Ranking nanobody mutants against ClpS

Target, Clp protease ClpS from Bacteroidota: MGRNVTRQNPDSHHLADCQNGEERFLILHNDNVNTFDHVIDSLIEICDHDPVQAEQCAFITHHNGKCDVRKGDLETLKPQRDALLNRGLQVTID

Starting nanobody binder, numbered sequentially along the chain: QLQLVESGGGLVQPGGSLRLSCEASGFAVSSSIMGWYRQAPGKQRELVAYILPGGGTGYADSVKGRFTISRDNAKNTVYLQMNSLRPEDTAIYYCAKYPIRIGGRGPDYWGKGTPVTVSS

Modelled complex:
């Protein structure tokens, strides 16, 4: 958690532990259970996607097997990952 | 019973335009992801354009700026407007419907196709 990462451009004026400030990626993986509608609704509600973005990410996940759905620091991404997992989606942070 | 019926293909000169239509029955086009694919001789079928239930669209790089996908929910029809046609656009064009579930890969229903030939 190196850079101030809860905001897109908070220049960190706090000395971060020098280890982790890199952007990470929340990755949605395809599955054989969920509907497109459920995935789309979940991305809108949890990842702050607009409807077009959520639909496109679901489409990409369908065709490519996975899609980056957010980027940010671990502090921001972990709650989103956990919420999506609770909805039965398959997600990881890379 | 689900059906997809394409029409509007034909012979056209380079630089010309065609509008393909895909009339669906057995489901609402507004409730599914719909796509247009094409298959040129000796090549694999490729995705040309898609339209999402919410109205978002996407295009293959080779057709971006020249082709436009749209739909008319009242007529239960999806369209592909093809402008500035090139000989490389010669192919059989297929309408396709995606499944409700995100699993699998690609469409689960296909039309029979409509041929498009772009030649002088």
């Amino acid at each position: 958690m190196g850079r101030n990462v809860t905001r897109q451009n908070p220049d960190s004026h706090h000395l971060a532990d020098c280890q982790n400030g890199e952007e990470r990626f929340l990755i949605l993986h395809n599955d054989n259970v969920n509907t497109f509608d459920h995935v789309i609704d979940s991305l809108i509600e949890i990842c702050d996607h607009d409807p077009v973005q959520a639909e496109q990410c679901a489409f990409i996940t369908h065709h490519n097997g996975k899609c980056d759905v957010r980027k940010g620091d671990l502090e921001t991404l972990k709650p989103q990952r956990d919420a999506l997992l609770n909805r039965g989606l398959q997600v990881t942070i890379d | 019973q689900l059906q997809l019926v394409e029409s509007g293909g034909g012979l056209v000169q380079p630089g010309g335009s065609l509008r393909l239509s895909c009339e669906a029955s057995g489901f609402a086009v507004s409730s599914s992801i719909m796509g247009w694919y094409r298959q040129a001789p000796g090549k694999q079928r490729e995705l040309v354009a898609y339209i999402l239930p919410g109205g978002g669209t996407g295009y293959a790089d080779s057709v971006k700026g020249r082709f436009t996908i749209s739909r008319d929910n009242a007529k239960n029809t999806v369209y592909l407007q093809m402008n500035s046609l090139r000989p490389e656009d010669t192919a059989i064009y297929y309408c396709a419907k995606y499944p409700i579930r995100i699993g699998g890969r690609g469409p689960d229903y296909w039309g029979k196709g409509t041929p498009v030939t772009v030649s002088s």

Every structure and binding outcome here is a computed prediction, with no laboratory measurement behind it.

1. Is the binder predicted to bind the target better with Pro99Phe? Prediction: No, far worse. In the starting design, Pro99 of the CDR3 loop rests against target His62, but the mutant cannot be placed reliably on the target. A large aromatic ring probably has too little room here. The starting design remains the incumbent, the best so far.

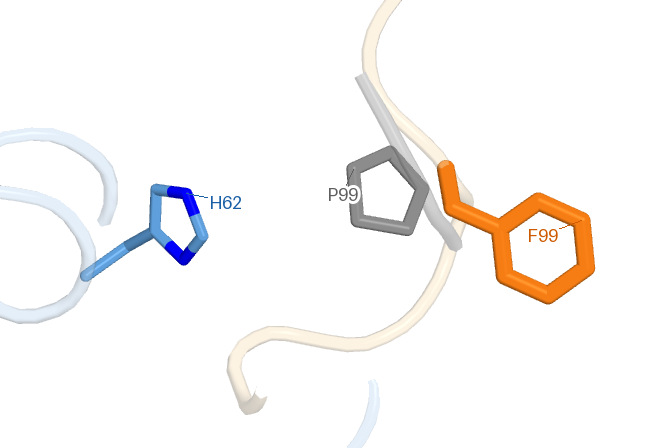
Pro99Phe beside target His62, with the old side chain in gray, the new one in orange and target residues in blue. Here and below, any dashes link polar atoms that lie close in one sampled model; the description keeps to bonds found in a majority of the models.

2. Should Ile102Leu make this a better or a worse binder? Prediction: A worse binder. Ile102, in CDR3, nestles among target Asp31, Phe36, Val39, Ala58, Thr61 and His62, while its backbone hydrogen-bonds to Asn30, Asn34 and His62. The mutant has no dependable bound structure. Leucine is similarly sized and nonpolar but branches farther from the backbone, which suggests that this pocket selects for shape.

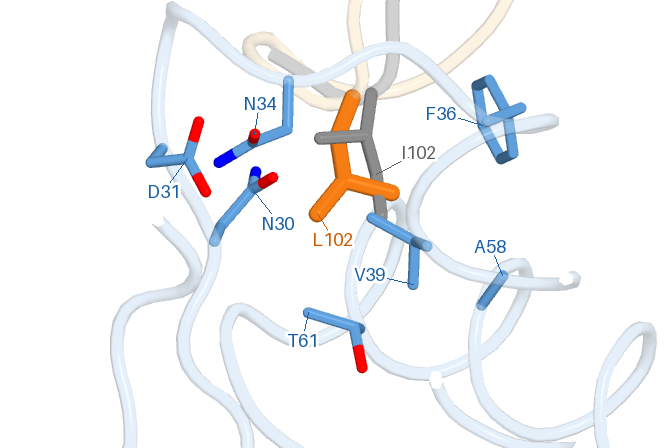
Ile102Leu among target Asn30, Asp31, Asn34, Phe36, Val39, Ala58 and Thr61.

3. Say we put Gly54Leu into the binder: gain, loss or no real change in predicted binding? Prediction: Gain. Gly54, in CDR2, offers only a backbone hydrogen bond to target Glu55. Leucine keeps that bond and lays its side chain against target Pro51 and Glu55, plausibly burying more nonpolar surface on that helix. This mutant becomes the incumbent.

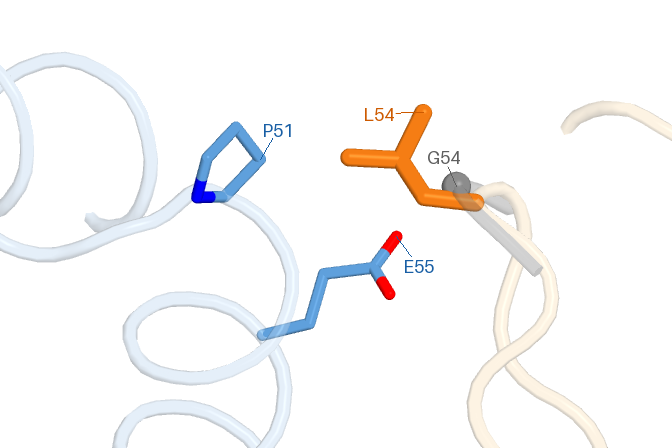
Gly54Leu beside target Pro51 and Glu55.

4. Is modelled binding enhanced by Gly56Ala/Arg101Lys? Prediction: Yes, enhanced. In CDR2, Gly56 only grazes target Glu55, whereas alanine sets its methyl group against target Gln56. In CDR3, Arg101 hydrogen-bonds to the backbone of target Val33, whereas lysine merely skims Asn32 through Phe36. Binder Arg105 also stops packing against target His63. The added methyl may outweigh these losses, but neither mutation can be credited alone. Both enter the incumbent.

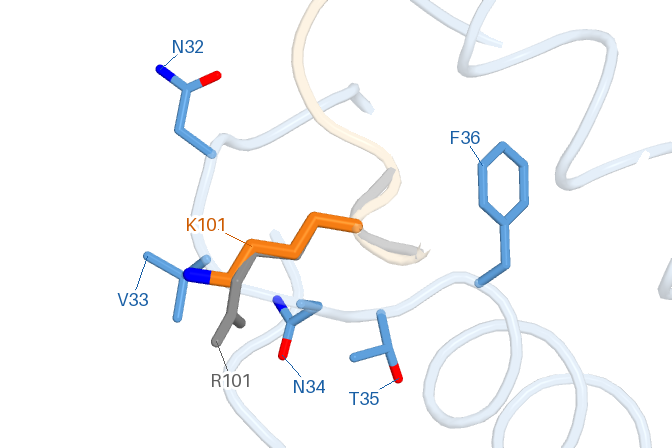
Arg101Lys beside target Asn32, Val33, Asn34, Thr35 and Phe36.

5. How is Lys101Leu/Ile102Asn expected to bind compared with the incumbent? Prediction: Far more weakly. Binder Lys101 has little contact to lose, but Ile102 fills the pocket between target Phe36 and His62, and the mutant yields no trustworthy complex. Burying a polar amide there is a likely cost, although this pair does not separate the two mutations.

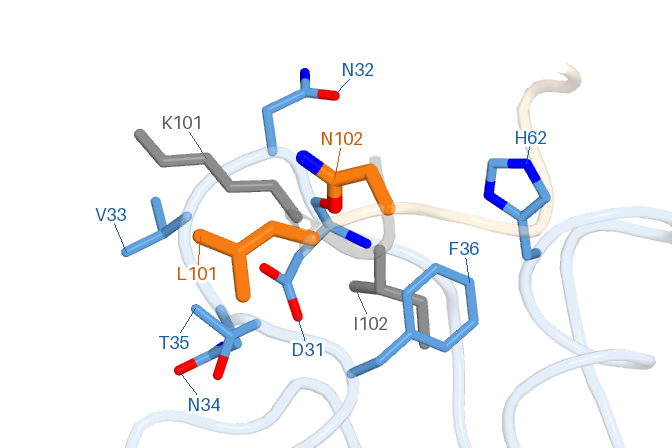
Lys101Leu/Ile102Asn laid onto the incumbent's pose, with target Asp31 through Phe36 and His62.

6. Does the binder bind better in the model with Pro99Gly? Prediction: Yes, far better. Glycine gives up proline's contact with target His62 and only brushes Phe36. The backbones of binder Gly55 and Ala56 gain hydrogen bonds to target Glu55, and Ala56 also packs against it. Meanwhile, binder Leu52 leaves target Gln56, and binder Gly104 and Gly106 lose their bonds to target Asn30 and His62. A smaller, more flexible residue in CDR3 may let CDR2 settle closer. Pro99Gly joins the incumbent.

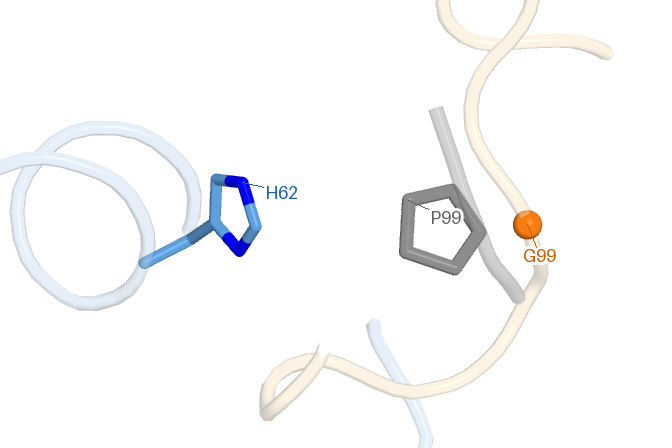
Pro99Gly beside target His62.

7. Would you expect a better or a worse binder from Tyr50Gly? Prediction: Neither; it stays comparable. Tyr50, in CDR2, hydrogen-bonds to target Gln56 and lies against Gln56 and Phe59, while glycine scarcely reaches Phe59. New contacts may compensate, since binder Tyr98 now packs against and hydrogen-bonds to target His63, and binder Gly106 bonds to target His62. The incumbent keeps tyrosine.

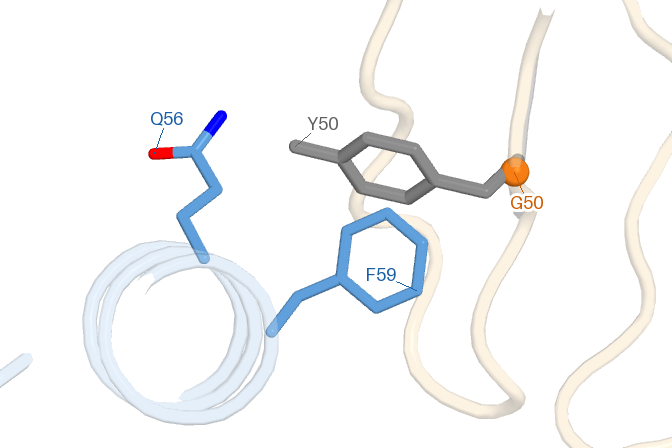
Tyr50Gly beside target Gln56 and Phe59.

8. Suppose the binder carries Leu52Glu: gain, loss or no real change in computed binding? Prediction: A large loss. Leu52, in CDR2, leans on target Glu55 and Phe59, and with glutamate no credible docking emerges. The likely trouble is a negative charge placed next to the target's own Glu55 carboxylate.

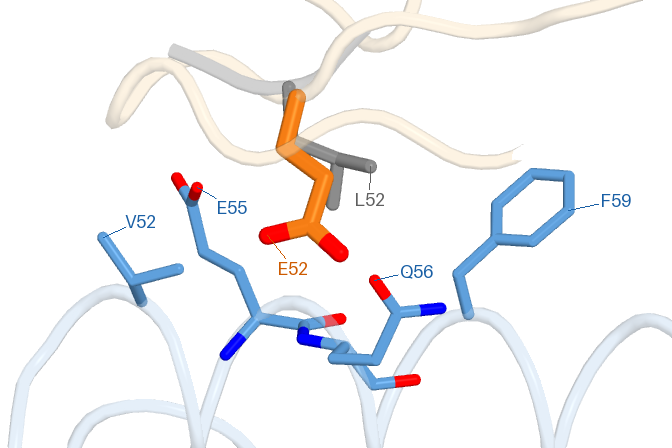
Leu52Glu laid onto the incumbent's pose, with target Val52, Glu55, Gln56 and Phe59.

9. Is predicted binding enhanced by Leu54Tyr? Prediction: No, essentially unaltered. Tyrosine preserves leucine's contacts with target Pro51 and Glu55 and also reaches Val52. Elsewhere, binder Gly106 gains a bond to target His62, while binder Ile100 slips off target Thr35. The larger ring seems to fit without adding much, and the incumbent keeps leucine.

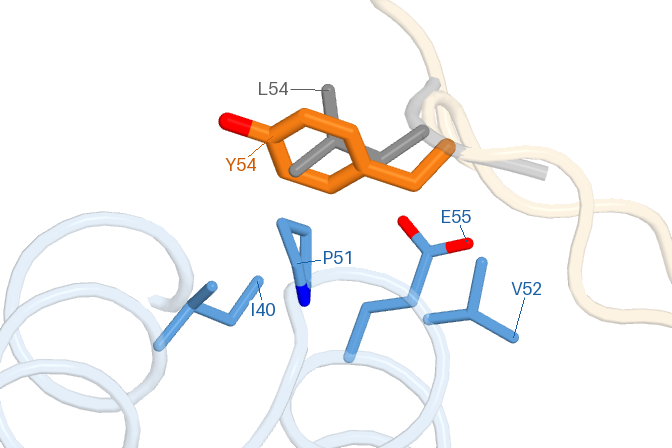
Leu54Tyr with target Ile40, Pro51, Val52 and Glu55.

10. How does the modelled binding of Ile102Ser/Gly103Tyr compare with the incumbent's? Prediction: It is far weaker. Ser102 retains only a backbone bond to target His62. Tyr103 loses glycine's backbone bond to target Asp31 and takes over much of the pocket, including Phe36, Val39, Thr61 and His62. The binder shifts, and its Gly55 and Ala56 lose their hold on target Glu55. A neighboring ring apparently cannot stand in for isoleucine, though each mutation's share is unknown.

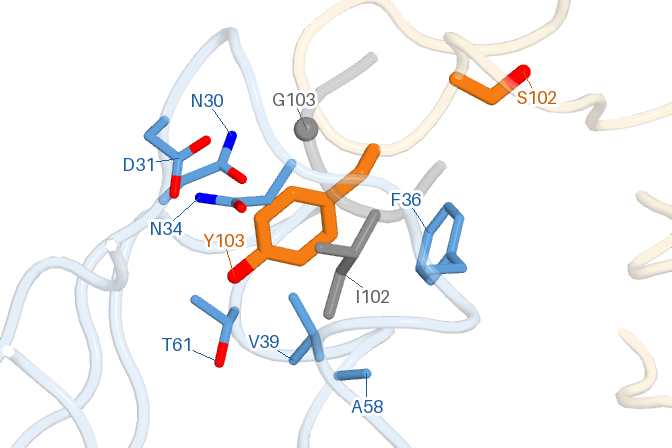
Ile102Ser/Gly103Tyr, with the old binder laid onto the new pose, among target Asn30, Asp31, Asn34, Phe36, Val39, Ala58 and Thr61.

11. Is the binder expected to bind better with Ile102Thr? Prediction: No, far worse. Threonine hydrogen-bonds to the backbones of target Asp31 and Asn34 but packs only against Phe36. The binder moves, again breaking the bonds from its Gly55 and Ala56 to target Glu55. Extra polar bonds seem a poor exchange for a filled nonpolar pocket.

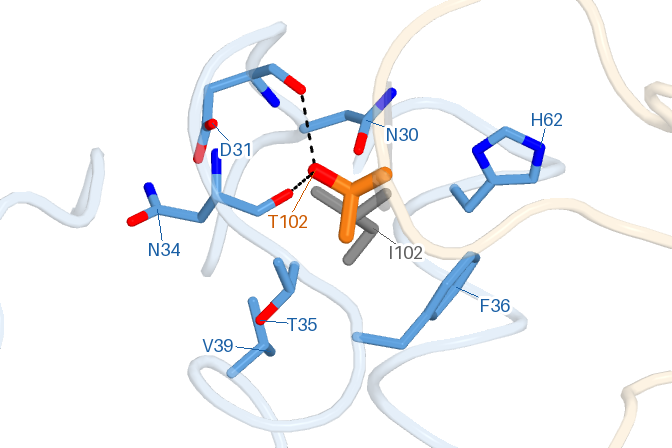
Ile102Thr among target Asn30, Asp31, Asn34, Thr35, Phe36, Val39 and His62.

12. Does Leu54Tyr/Gly103Ser give a better or a worse predicted binder? Prediction: A worse binder. Tyr54 again reaches target Val52. Ser103 trades glycine's backbone bond with target Asp31 for contact with Asn32 and a bond to His62. Binder Ala56 and Ile100 also lose their packing against target Gln56 and Thr35. Since Leu54Tyr alone is neutral, serine is the likelier cause, perhaps by reshaping the loop.

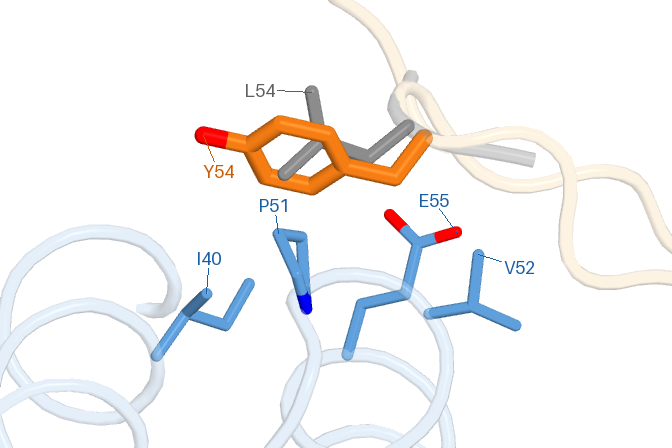
Leu54Tyr of the double mutant, with target Ile40, Pro51, Val52 and Glu55.

13. Say we introduce Leu54Val/Ile102Val: gain, loss or no real change in expected binding? Prediction: A large loss. Val54 touches target Val52 instead of Pro51, and Val102, one carbon short of isoleucine, no longer reaches target Ala58 or Thr61. Despite some new contacts elsewhere, binder Tyr50 lets go of target Gln56, and binder Gly55 loses its bond to target Glu55. An underfilled pocket is a plausible cause, but neither mutation is tested alone.

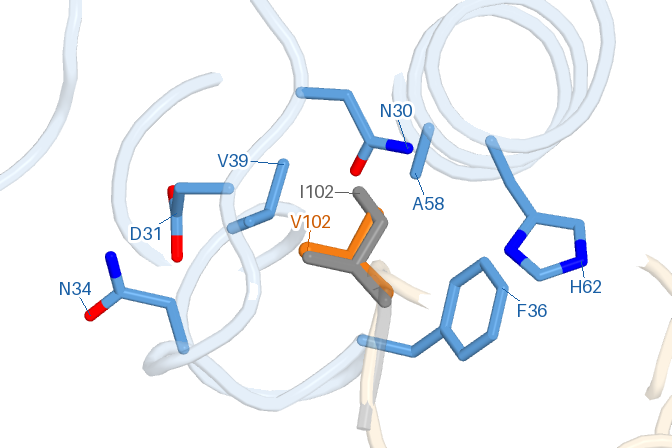
Ile102Val among target Asn30, Asp31, Asn34, Phe36, Val39, Ala58 and His62.

14. Is computed binding enhanced by Ile100Val? Prediction: No, essentially unaltered. Shortening this CDR3 side chain removes its contact with target Thr35 but preserves the backbone-to-backbone hydrogen bond with target Phe36. The side-chain contact therefore appears to contribute little. The incumbent keeps isoleucine.

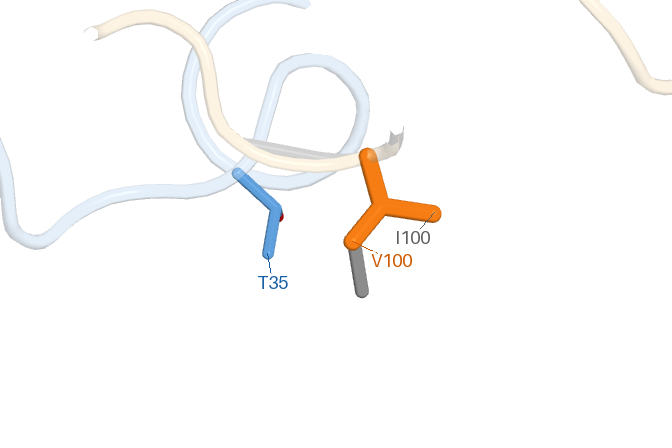
Ile100Val beside target Thr35.

15. How is Leu54His predicted to bind relative to the incumbent? Prediction: About as the incumbent does. Histidine covers target Pro51 and Glu55, keeps the backbone bond to Glu55 and adds a side-chain hydrogen bond to it. That bond may do little more than replace bonds to water. Leucine stays.

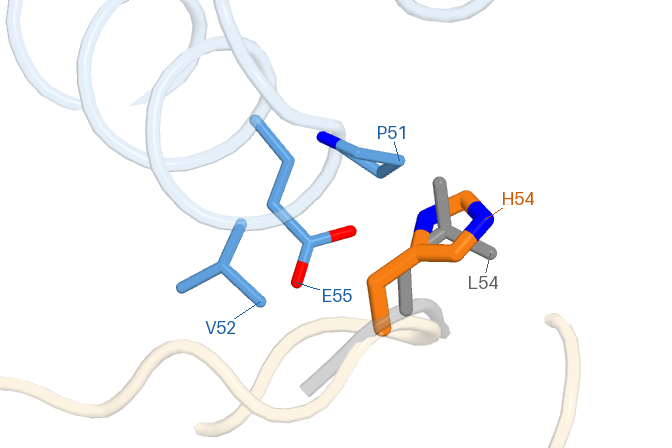
Leu54His beside target Pro51, Val52 and Glu55.

16. Does the modelled binder bind better with Ile102Asn? Prediction: No, far worse. Isoleucine sits against the nonpolar side chains of target Phe36, Val39 and Ala58, while asparagine leaves the binder's placement uncertain. Its amide would probably shed water without finding enough polar partners. In this incumbent, the mutation is damaging even without Lys101Leu.

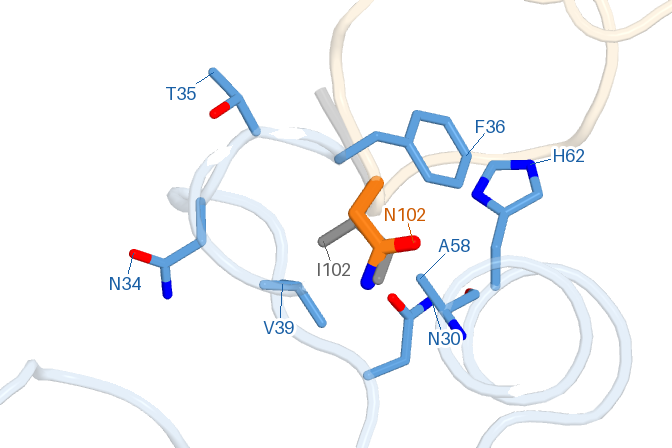
Ile102Asn among target Asn30, Asn34, Thr35, Phe36, Val39, Ala58 and His62.

17. Is Gly103Pro expected to make a better or a worse binder? Prediction: A far worse binder. Gly103 pairs its backbone with that of target Asp31, and the mutant finds no convincing bound arrangement. Proline restricts backbone angles and lacks an amide hydrogen, so it likely disrupts a loop shape that glycine adopts easily.

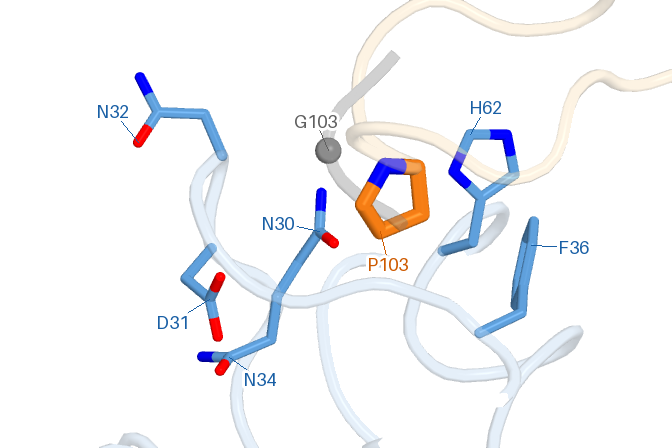
Gly103Pro with target Asn30, Asp31, Asn32, Asn34, Phe36 and His62.

18. Suppose we build in Leu52Gln/Gly55Leu: gain, loss or no real change in predicted binding? Prediction: No real change. In CDR2, Gln52 loses leucine's contact with target Phe59 but stays against Glu55 and hydrogen-bonds to its backbone. Leu55 keeps glycine's backbone bond to target Glu55, while binder Tyr50 and Ala56 part from target Gln56. The contrast with Leu52Glu suggests that position 52 tolerates polarity better than negative charge, though Gly55Leu clouds the comparison. Neither mutation is kept.

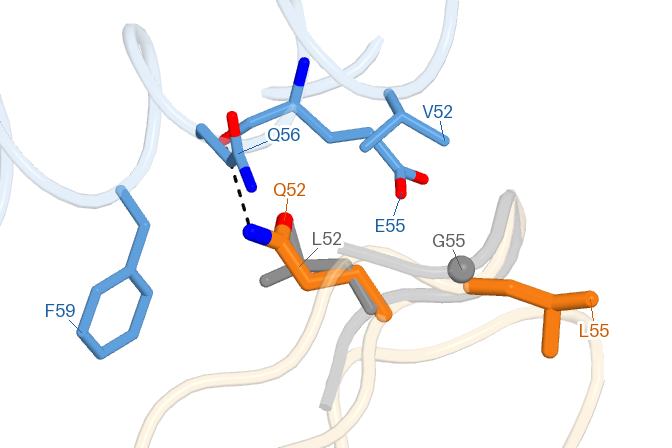
Leu52Gln/Gly55Leu beside target Val52, Glu55, Gln56 and Phe59.

19. How does Ile102Gly compare with the incumbent in computed binding? Prediction: It binds far more weakly. Glycine keeps the backbone bonds to target Asn34 and His62 but has no side chain for the pocket. The binder shifts, and CDR2 loses some contacts with target Glu55 and Gln56. Backbone bonds alone seem unable to anchor the loop.

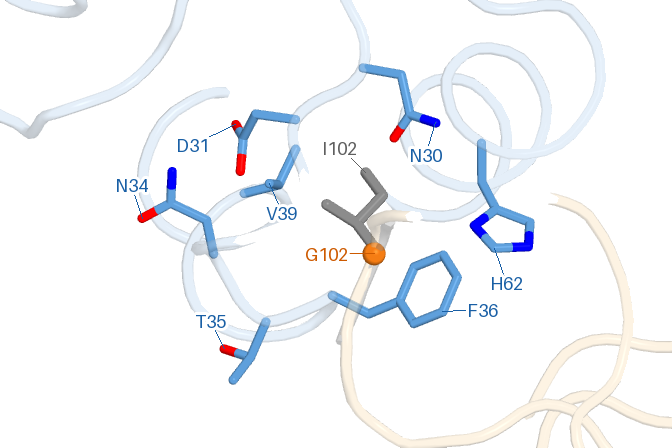
Ile102Gly among target Asn30, Asp31, Asn34, Thr35, Phe36, Val39 and His62.

The best design overall is mutant 6, which carries Gly54Leu/Gly56Ala/Pro99Gly/Arg101Lys and is predicted to bind far better than the starting design, with a confidently modelled interface.

Final sequence: QLQLVESGGGLVQPGGSLRLSCEASGFAVSSSIMGWYRQAPGKQRELVAYILPLGATGYADSVKGRFTISRDNAKNTVYLQMNSLRPEDTAIYYCAKYGIKIGGRGPDYWGKGTPVTVSS

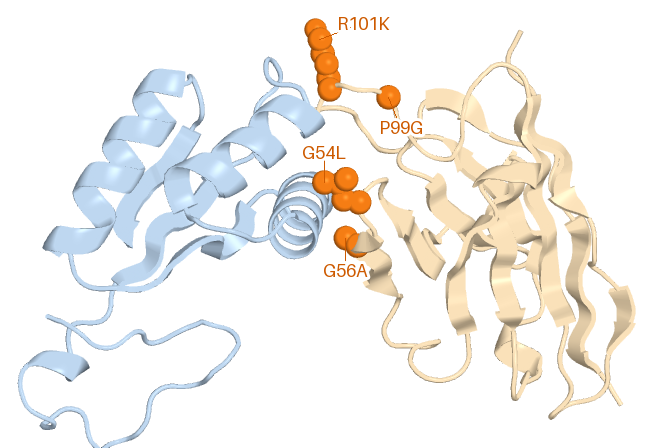
The whole final complex, with the target in pale blue, the binder in pale orange and side chains that differ from the start as orange spheres.

Against this target, the predictions favor above all an isoleucine at binder position 102, filling the pocket lined by target Phe36, Val39, Ala58, Thr61 and His62. Smaller, polar or differently branched replacements are best avoided. Binder positions 100, 102 and 103 pair their backbones with target Phe36, Asn34 and Asp31, and glycine at 99 and 103 seems to suit that arrangement, whereas proline or added bulk does not. Position 100 accepts isoleucine or valine.

In CDR2, the predictions favor a side chain at 54 that covers target Pro51 and Glu55, with leucine, tyrosine and histidine comparable, along with backbone bonds from binder positions 54 to 56 to target Glu55. Position 52 suits an uncharged residue such as leucine, and glutamate should be avoided there. Binder Ala56 and Lys101 are supported only as a pair. Binder Ile33, Leu47, Tyr50, Leu52 and Tyr98 surround target Phe59 with nonpolar and aromatic surface, although the Tyr50 side chain appears dispensable.